User: Which surface of this Streptomyces acyl carrier protein does the nanobody cover?

Target: MTNVDMRISDILTGKLDVDPADVTPGASFEDLGLDSLAIVEFTEILQETFEVTFTDDDVSEVDSLADVSTLLRRRGVDV

Starting nanobody: QVQLQESGGGLVQPGGSLRLSCAASGTGASVYWMGWYRQAPGKERELVASIDFDGSTKYAESVEGRFTISRDNVKNTLYLQMNSLKPEDTAMYYCRDMIMKSWGQGTQVTVSS

Computed backbone of the complex, before any changes:
């Protein structure tokens, strides 16, 4: 588990009340129990935490936590 | 689970105006991060306008200054005000929820003299 993955997990479990047992790289937002508002809140927290701005394409193409990790690395966030 | 329903399309003369609506319904429906796309016959679907959670908007170059995207979070409705319409704007217009990755069925806009 990379440093970025640990930080993503901390956001999900600490700020969004996601069960730590559900946090896996392949988990979809549906698997994590996130509704539309929670997904928006997650996106806003990621942008603030990692100091990045996501495009419409970024938001629309991400389906799993692995995709989130990949997206953050492409935006210059180091592991 | 989220359903999007477009309306407001029709036939209009060049220089005319139309206002499209997109009503979001279903469990967890919202209009937090939305876009309008269009697809003319034989062309790929293209992003026309988007609005993100913070209310920041983006427009395709071909429509900037003529189209305005907006939303009403209370009614869960997305709008596209289209002014100074040109024949080149003729297309099927689609609403998209970027978060839930949902598409509407589309509403036809035809600009013809």
């Amino acid at each position: 588990m990379t440093n970025v993955d640990m930080r993503i997990s901390d956001i999900l479990t600490g700020k969004l009340d996601v069960d730590p047992a559900d946090v896996t790289p392949g988990a979809s937002f549906e698997d994590l129990g996130l509704d539309s508002l929670a997904i928006v809140e997650f996106t806003e927290i990621l942008q603030e935490t990692f100091e990045v701005t996501f495009t419409d394409d970024d938001v629309s193409e991400v389906d799993s936590l692995a995709d989130v990790s990949t997206l953050l690395r492409r935006r210059g966030v180091d592991v | 689970q989220v359903q999007l329903q477009e309306s407001g399309g029709g036939l209009v003369q060049p220089g005319g105006s139309l206002r499209l609506s997109c009503a979001a319904s279903g469990t967890g429906a919202s209009v937090y991060w939305m876009g309008w796309y269009r697809q003319a016959p034989g062309k790929e679907r293209e992003l026309v306008a988007s609005i993100d959670f913070d209310g920041s908007t983006k427009y395709a170059e071909s429509v900037e200054g003529r189209f305005t995207i907006s939303r009403d979070n209370v009614k869960n409705t997305l709008y596209l005000q289209m002014n100074s319409l040109k024949p080149e704007d003729t297309a099927m217009y689609y609403c998209r929820d970027m978060i839930m990755k949902s598409w509407g069925q589309g509403t036809q806009v035809t600009v013809s003299s």

Advisor: It covers a largely helical face, with hydrophobic Leu37, Ile39, Val40 and Val59 among polar Ser36 and Ser60 and acidic Glu44, Asp56 and Asp63. Numbering is sequential along each chain. All structures and binding effects here are computed, not measured. The starting nanobody is the first reference, and each variant builds on the current one.

User: What do Val31 to Leu and Met98 to Leu do in the nanobody?

Advisor: The variant is predicted to bind more tightly and becomes the reference. Position 31 in CDR1 has no lasting contact either way, while Leu98 in CDR3 rests against target Asp56 and Ser60, as Met did. The binder's Arg96 gains a hydrogen bond to Ser60, and its Lys101 stops touching target Asp63. Neither substitution can be credited alone.

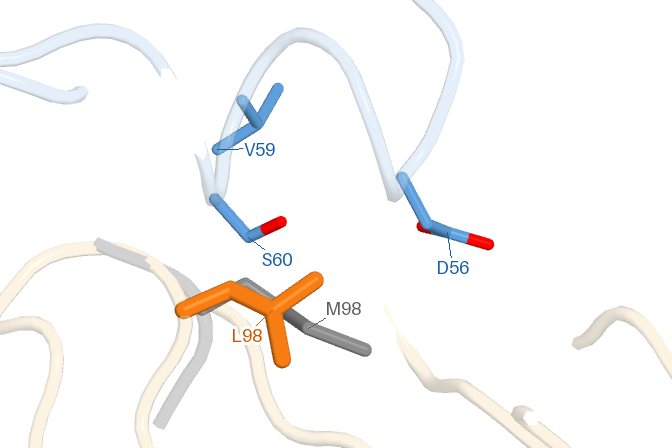
Met98 to Leu beside target Asp56, Val59 and Ser60, with the old side chain gray, the new orange and the target blue. Here and below, any dashes link polar atoms that lie close in one sampled model; the description keeps to bonds found in a majority of the models.

User: What about Ser30 to Val with Ile99 to Leu?

Advisor: That is a large predicted loss, with no reliable binding pose. Ser30 only grazes target Ser36, but Ile99 nestles against Ser36, Ile39 and Val40. Leucine branches differently and may fit that patch poorly.

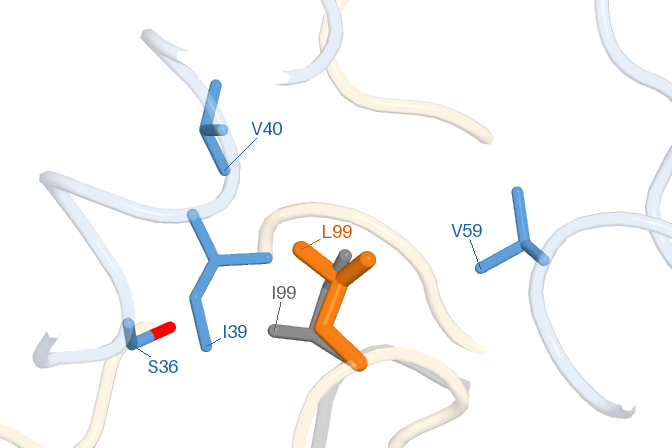
Ile99 to Leu near target Ser36, Ile39, Val40 and Val59.

User: And Tyr32 to Ala with Trp33 to Leu?

Advisor: They are expected to hurt badly, leaving the pose uncertain. Tyr32 covers target Ser36, Leu37 and Val40, while Trp33 hydrogen-bonds to Asp56 and lies against Val59. Removing both CDR1 rings may cost too much contact in this setting.

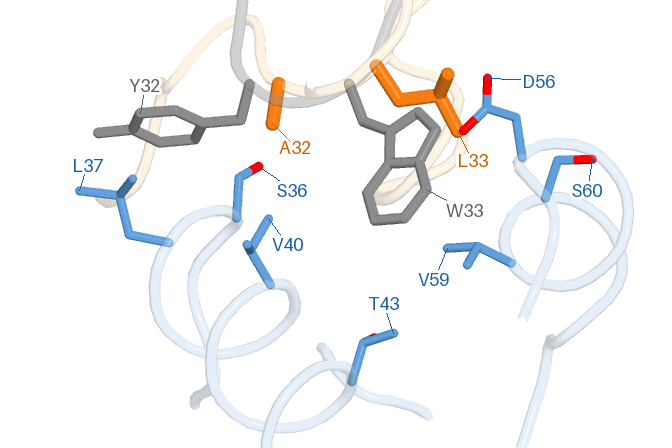
Tyr32 to Ala and Trp33 to Leu near target Leu37, Val40, Asp56 and Val59.

User: How do Asp54 to Tyr, Arg96 to Gln and Met100 to Leu fare?

Advisor: Together they are predicted to be strongly deleterious, and no dependable pose emerges. Removing Asp54 from CDR2 should ease repulsion from target Glu44, but the other substitutions could disturb Arg96's hydrogen bond to target Ser60 and Met100's contact with Ser36.

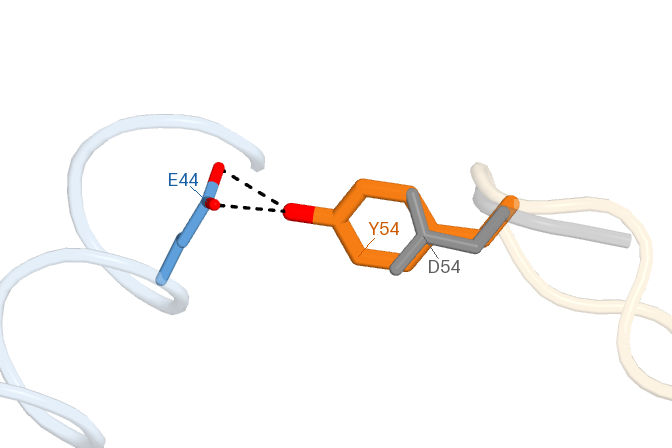
Asp54 to Tyr near target Glu44.

User: What if Leu98 goes to Met and Ile99 to Leu?

Advisor: This variant is predicted to bind more weakly, with an uncertain pose. Leu98 meets target Asp56 and Ser60, and Ile99 meets Ser36, Ile39 and Val40. Both replacements remain hydrophobic, so shape probably matters here.

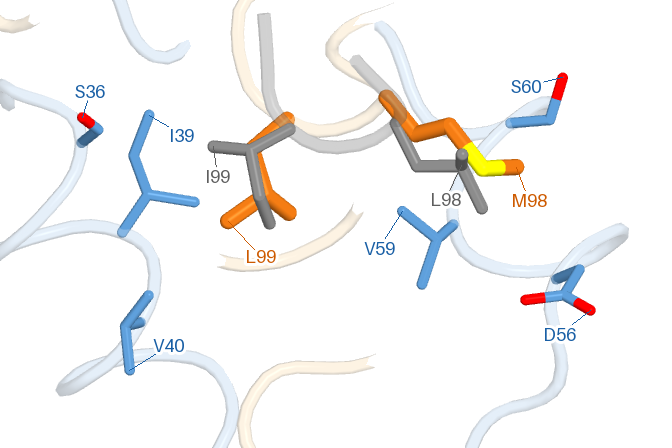
Leu98 to Met and Ile99 to Leu near target Ile39, Val40, Asp56 and Ser60.

User: What about Tyr32 to Ala, Asp52 to Arg and Met100 to Lys?

Advisor: The set is predicted to improve binding and becomes the reference. Ala32 only brushes target Leu37 and Val40, and Lys100 touches Ser36 more lightly than Met did. Asp52 had no stable contact, whereas Arg52 just reaches target Phe54, Thr55 and Asp56. The binder's Asp54 also no longer sits near target Glu44. Added positive charge plausibly suits this acidic surface.

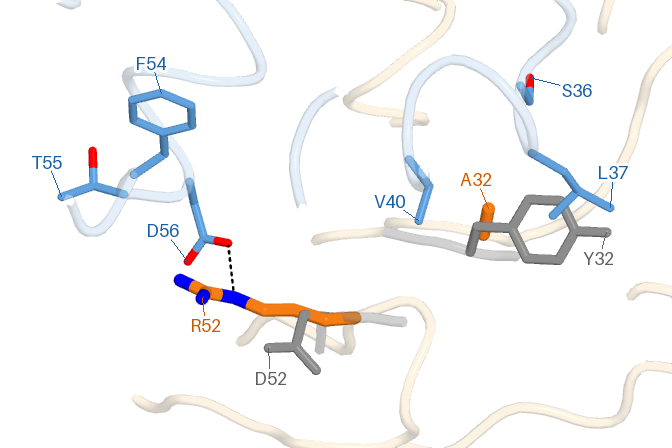
Tyr32 to Ala and Asp52 to Arg near target Leu37, Val40, Phe54, Thr55 and Asp56.

User: And Ser30 to Val, Trp33 to Leu and Leu98 to Gly?

Advisor: These are predicted to impair binding severely, with no trustworthy pose. Ser30 only skims target Ser36, but Trp33 and Leu98 both engage Asp56 and, respectively, Val59 and Ser60. Glycine has no side chain to pack there and may loosen CDR3.

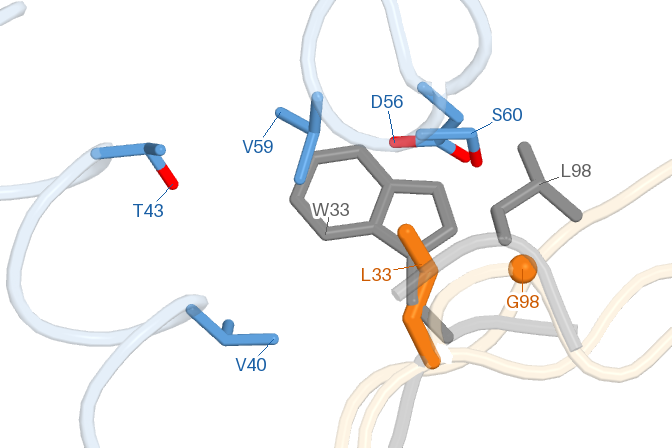
Trp33 to Leu and Leu98 to Gly near target Asp56, Val59 and Ser60.

User: How about Trp33 to Leu with Asp54 to Ser?

Advisor: This is a large predicted gain, and the variant becomes the reference. Leu33 gives up tryptophan's hydrogen bond but fits against target Asp56 and Val59. Position 54 has no persistent contact either way, though serine removes a negative charge. The binder's Ala32 settles onto target Ser36 and Leu37, and its framework Tyr37 hydrogen-bonds to Asp57, while its Leu47 and Lys101 lose some contacts. Given the earlier variants with Leu33, its effect seems to depend on the accompanying residues.

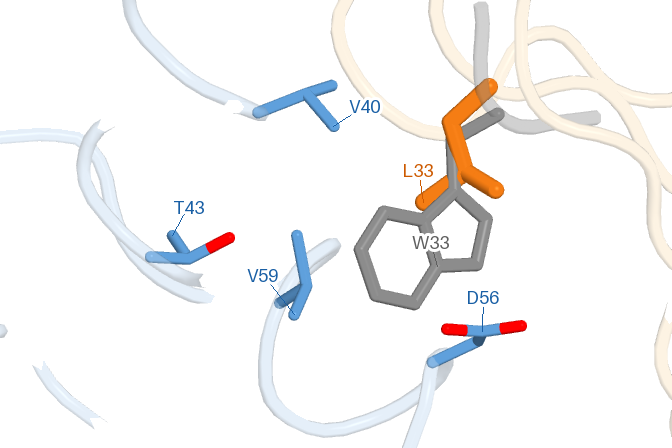
Trp33 to Leu near target Val40, Thr43, Asp56 and Val59.

User: What do Leu33 to Thr and Ile99 to Gln do?

Advisor: The variant is predicted to bind far more weakly and has no convincing pose. Polar side chains probably make poor substitutes where Leu33 covers target Val59 and Ile99 covers Ile39 and Val40.

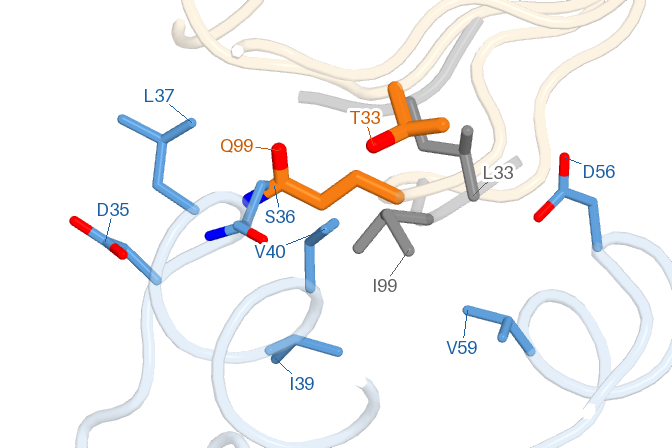
Leu33 to Thr and Ile99 to Gln, overlaid on the reference pose near target Ile39, Val40, Asp56 and Val59.

User: And Ala32 to Tyr with Lys100 to Met?

Advisor: Restoring these starting residues is expected to hurt greatly, and the pose becomes unreliable. Ala32 now lies against target Ser36 and Leu37, perhaps leaving no room for a ring. Lys100 hardly touches Ser36, but its charge may matter.

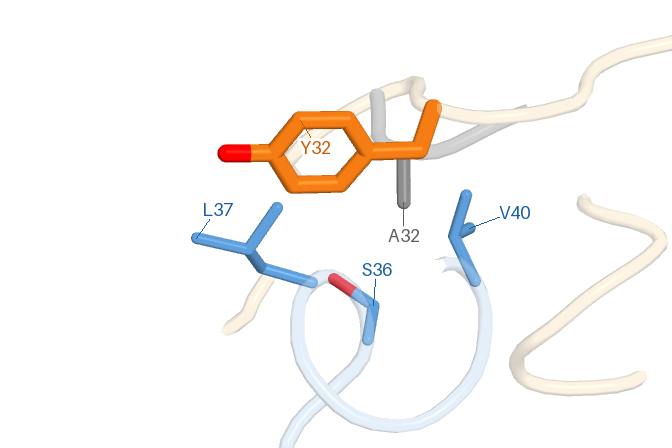
Ala32 to Tyr near target Ser36, Leu37 and Val40.

User: What about Ser30 to Tyr, Phe53 to Val and Ile99 to Thr?

Advisor: A large predicted loss follows, despite new contacts. Tyr30 reaches target Leu37 and bonds through its backbone to Ser36, and the binder's Ala32 and Leu47 gain contacts. However, Val53 loses phenylalanine's hold on target Leu37, and Thr99 hydrogen-bonds to Ser36 but leaves Val40. The binder's Lys101 also loses its bonds to target Ser60 and Asp63. These losses apparently outweigh the gains.

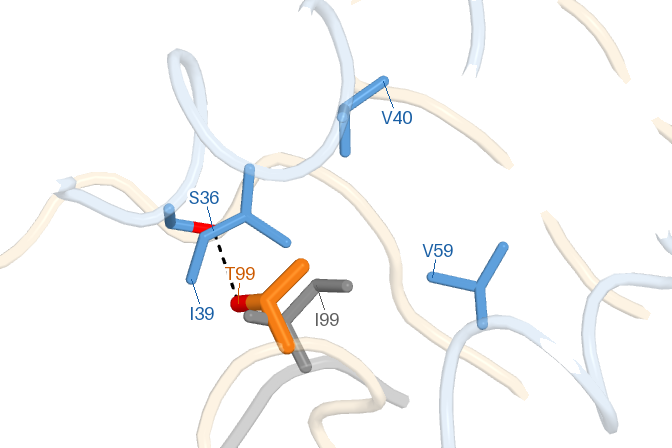
Ile99 to Thr near target Ser36, Ile39, Val40 and Val59.

User: How do Ser50 to Gly and Phe53 to Met fare?

Advisor: They are predicted to be highly deleterious, with the pose unresolved. In CDR2, glycine lacks the hydroxyl that Ser50 offers target Asp56, and flexible methionine may cover target Leu37 less well than a ring.

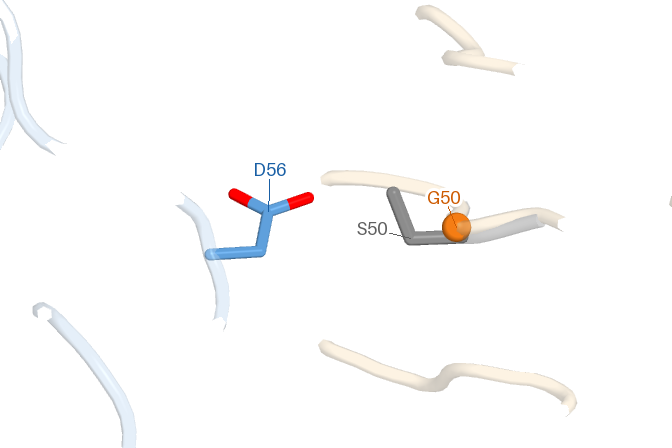
Ser50 to Gly, overlaid on the reference pose beside target Asp56.

User: And Arg96 to Lys with Leu98 to Trp?

Advisor: The pair is predicted to impair binding sharply, leaving no dependable pose. Lysine keeps the charge but may miss Arg96's hydrogen bond to target Ser60. Tryptophan may be too bulky for Leu98's place against Asp56 and Ser60.

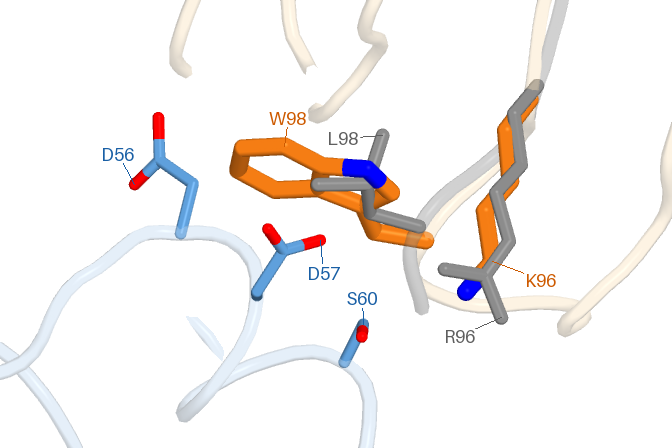
Arg96 to Lys and Leu98 to Trp, overlaid on the reference pose near target Asp56, Asp57 and Ser60.

User: What about Leu98 to Ile and Lys101 to Arg?

Advisor: Though conservative, they bring a large predicted loss and an uncertain pose. Lys101 hydrogen-bonds to the backbone of target Ser60 and forms a salt bridge with Asp63, next to where Leu98 packs. Altered geometry could upset either residue's fit.

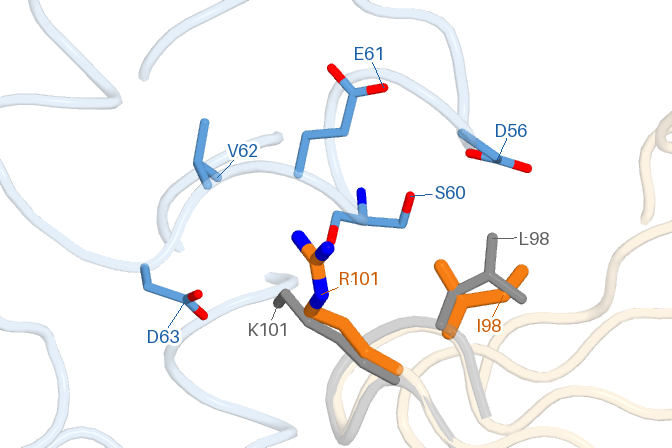
Leu98 to Ile and Lys101 to Arg, overlaid on the reference pose near target Asp56, Ser60 and Asp63.

User: And Ser50 to Glu with Leu98 to Pro?

Advisor: Much weaker binding is predicted, without a reliable pose. Glutamate would replace a hydrogen bond to target Asp56 with a like charge, and proline may distort CDR3 where Leu98 meets Asp56 and Ser60.

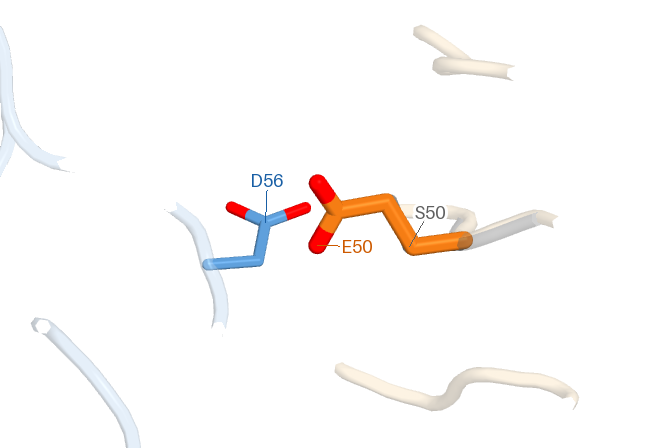
Ser50 to Glu, overlaid on the reference pose beside target Asp56.

User: What do Ser50 to Val and Arg96 to Gln do?

Advisor: They are expected to hurt considerably, and the pose is unclear. Valine cannot hydrogen-bond to target Asp56 as Ser50 does, and the shorter, neutral glutamine may not reach Arg96's partner, target Ser60.

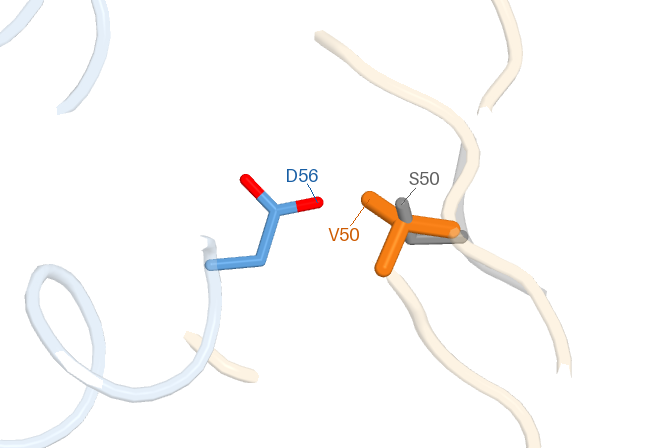
Ser50 to Val, overlaid on the reference pose beside target Asp56.

User: How about Ile99 to Thr with Lys100 to Tyr?

Advisor: This variant is predicted to bind much more weakly and lacks a credible pose. Threonine offers target Ile39 and Val40 less hydrophobic surface than Ile99, while tyrosine trades a positive charge for bulk near target Ser36.

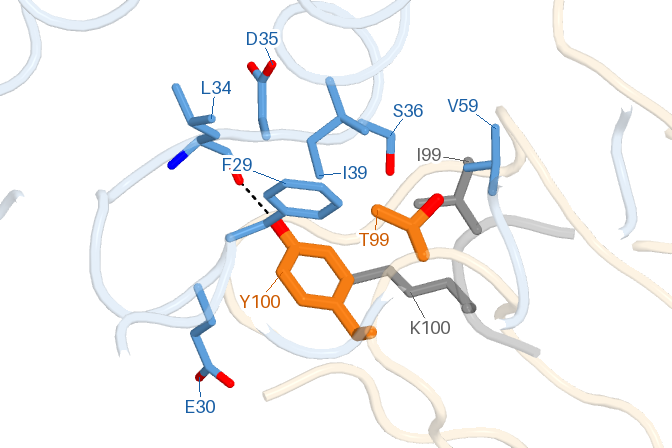
Ile99 to Thr and Lys100 to Tyr near target Asp35, Ser36, Ile39 and Val59.

User: Which design is best overall, and what does this target want?

Advisor: The best is the reference carrying Leu31, Ala32, Leu33, Arg52, Ser54, Leu98 and Lys100. It is predicted to bind far more tightly than the start, with a confidently modelled interface.

Final nanobody: QVQLQESGGGLVQPGGSLRLSCAASGTGASLALMGWYRQAPGKERELVASIRFSGSTKYAESVEGRFTISRDNVKNTLYLQMNSLKPEDTAMYYCRDLIKKSWGQGTQVTVSS

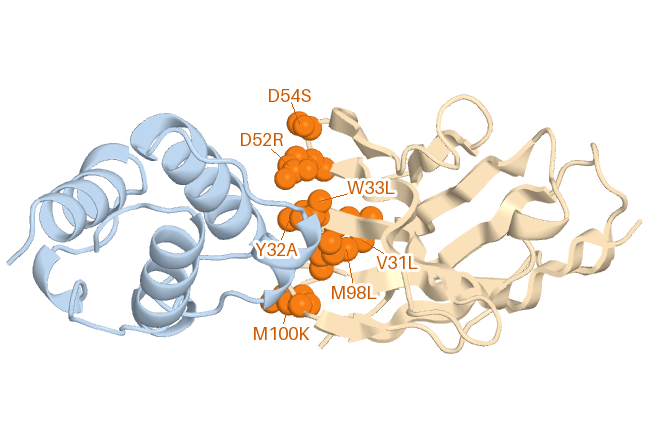
The final complex, with the target pale blue, the nanobody pale orange and side chains that differ from the start as orange spheres.

The predictions favor closely fitting hydrophobic side chains on the binder: Ile99 on target Ile39 and Val40, Phe53 and small Ala32 on Leu37, Leu33 on Val59, and Leu98 against Asp56 and Ser60.

Around these, they favor positive charges and hydrogen-bond donors. The binder's Arg52 forms salt bridges with target Glu44 and Asp56, Lys58 with Asp56, and Lys101 with Asp63. Its Ser50, Tyr37 and Arg96 hydrogen-bond to target Asp56, Asp57 and Ser60, respectively.

They disfavor acidic residues facing the target's acids, polar replacements at binder position 99, and even conservative swaps at the main CDR3 contacts. Because every variant combines substitutions, these preferences for individual positions remain inferences.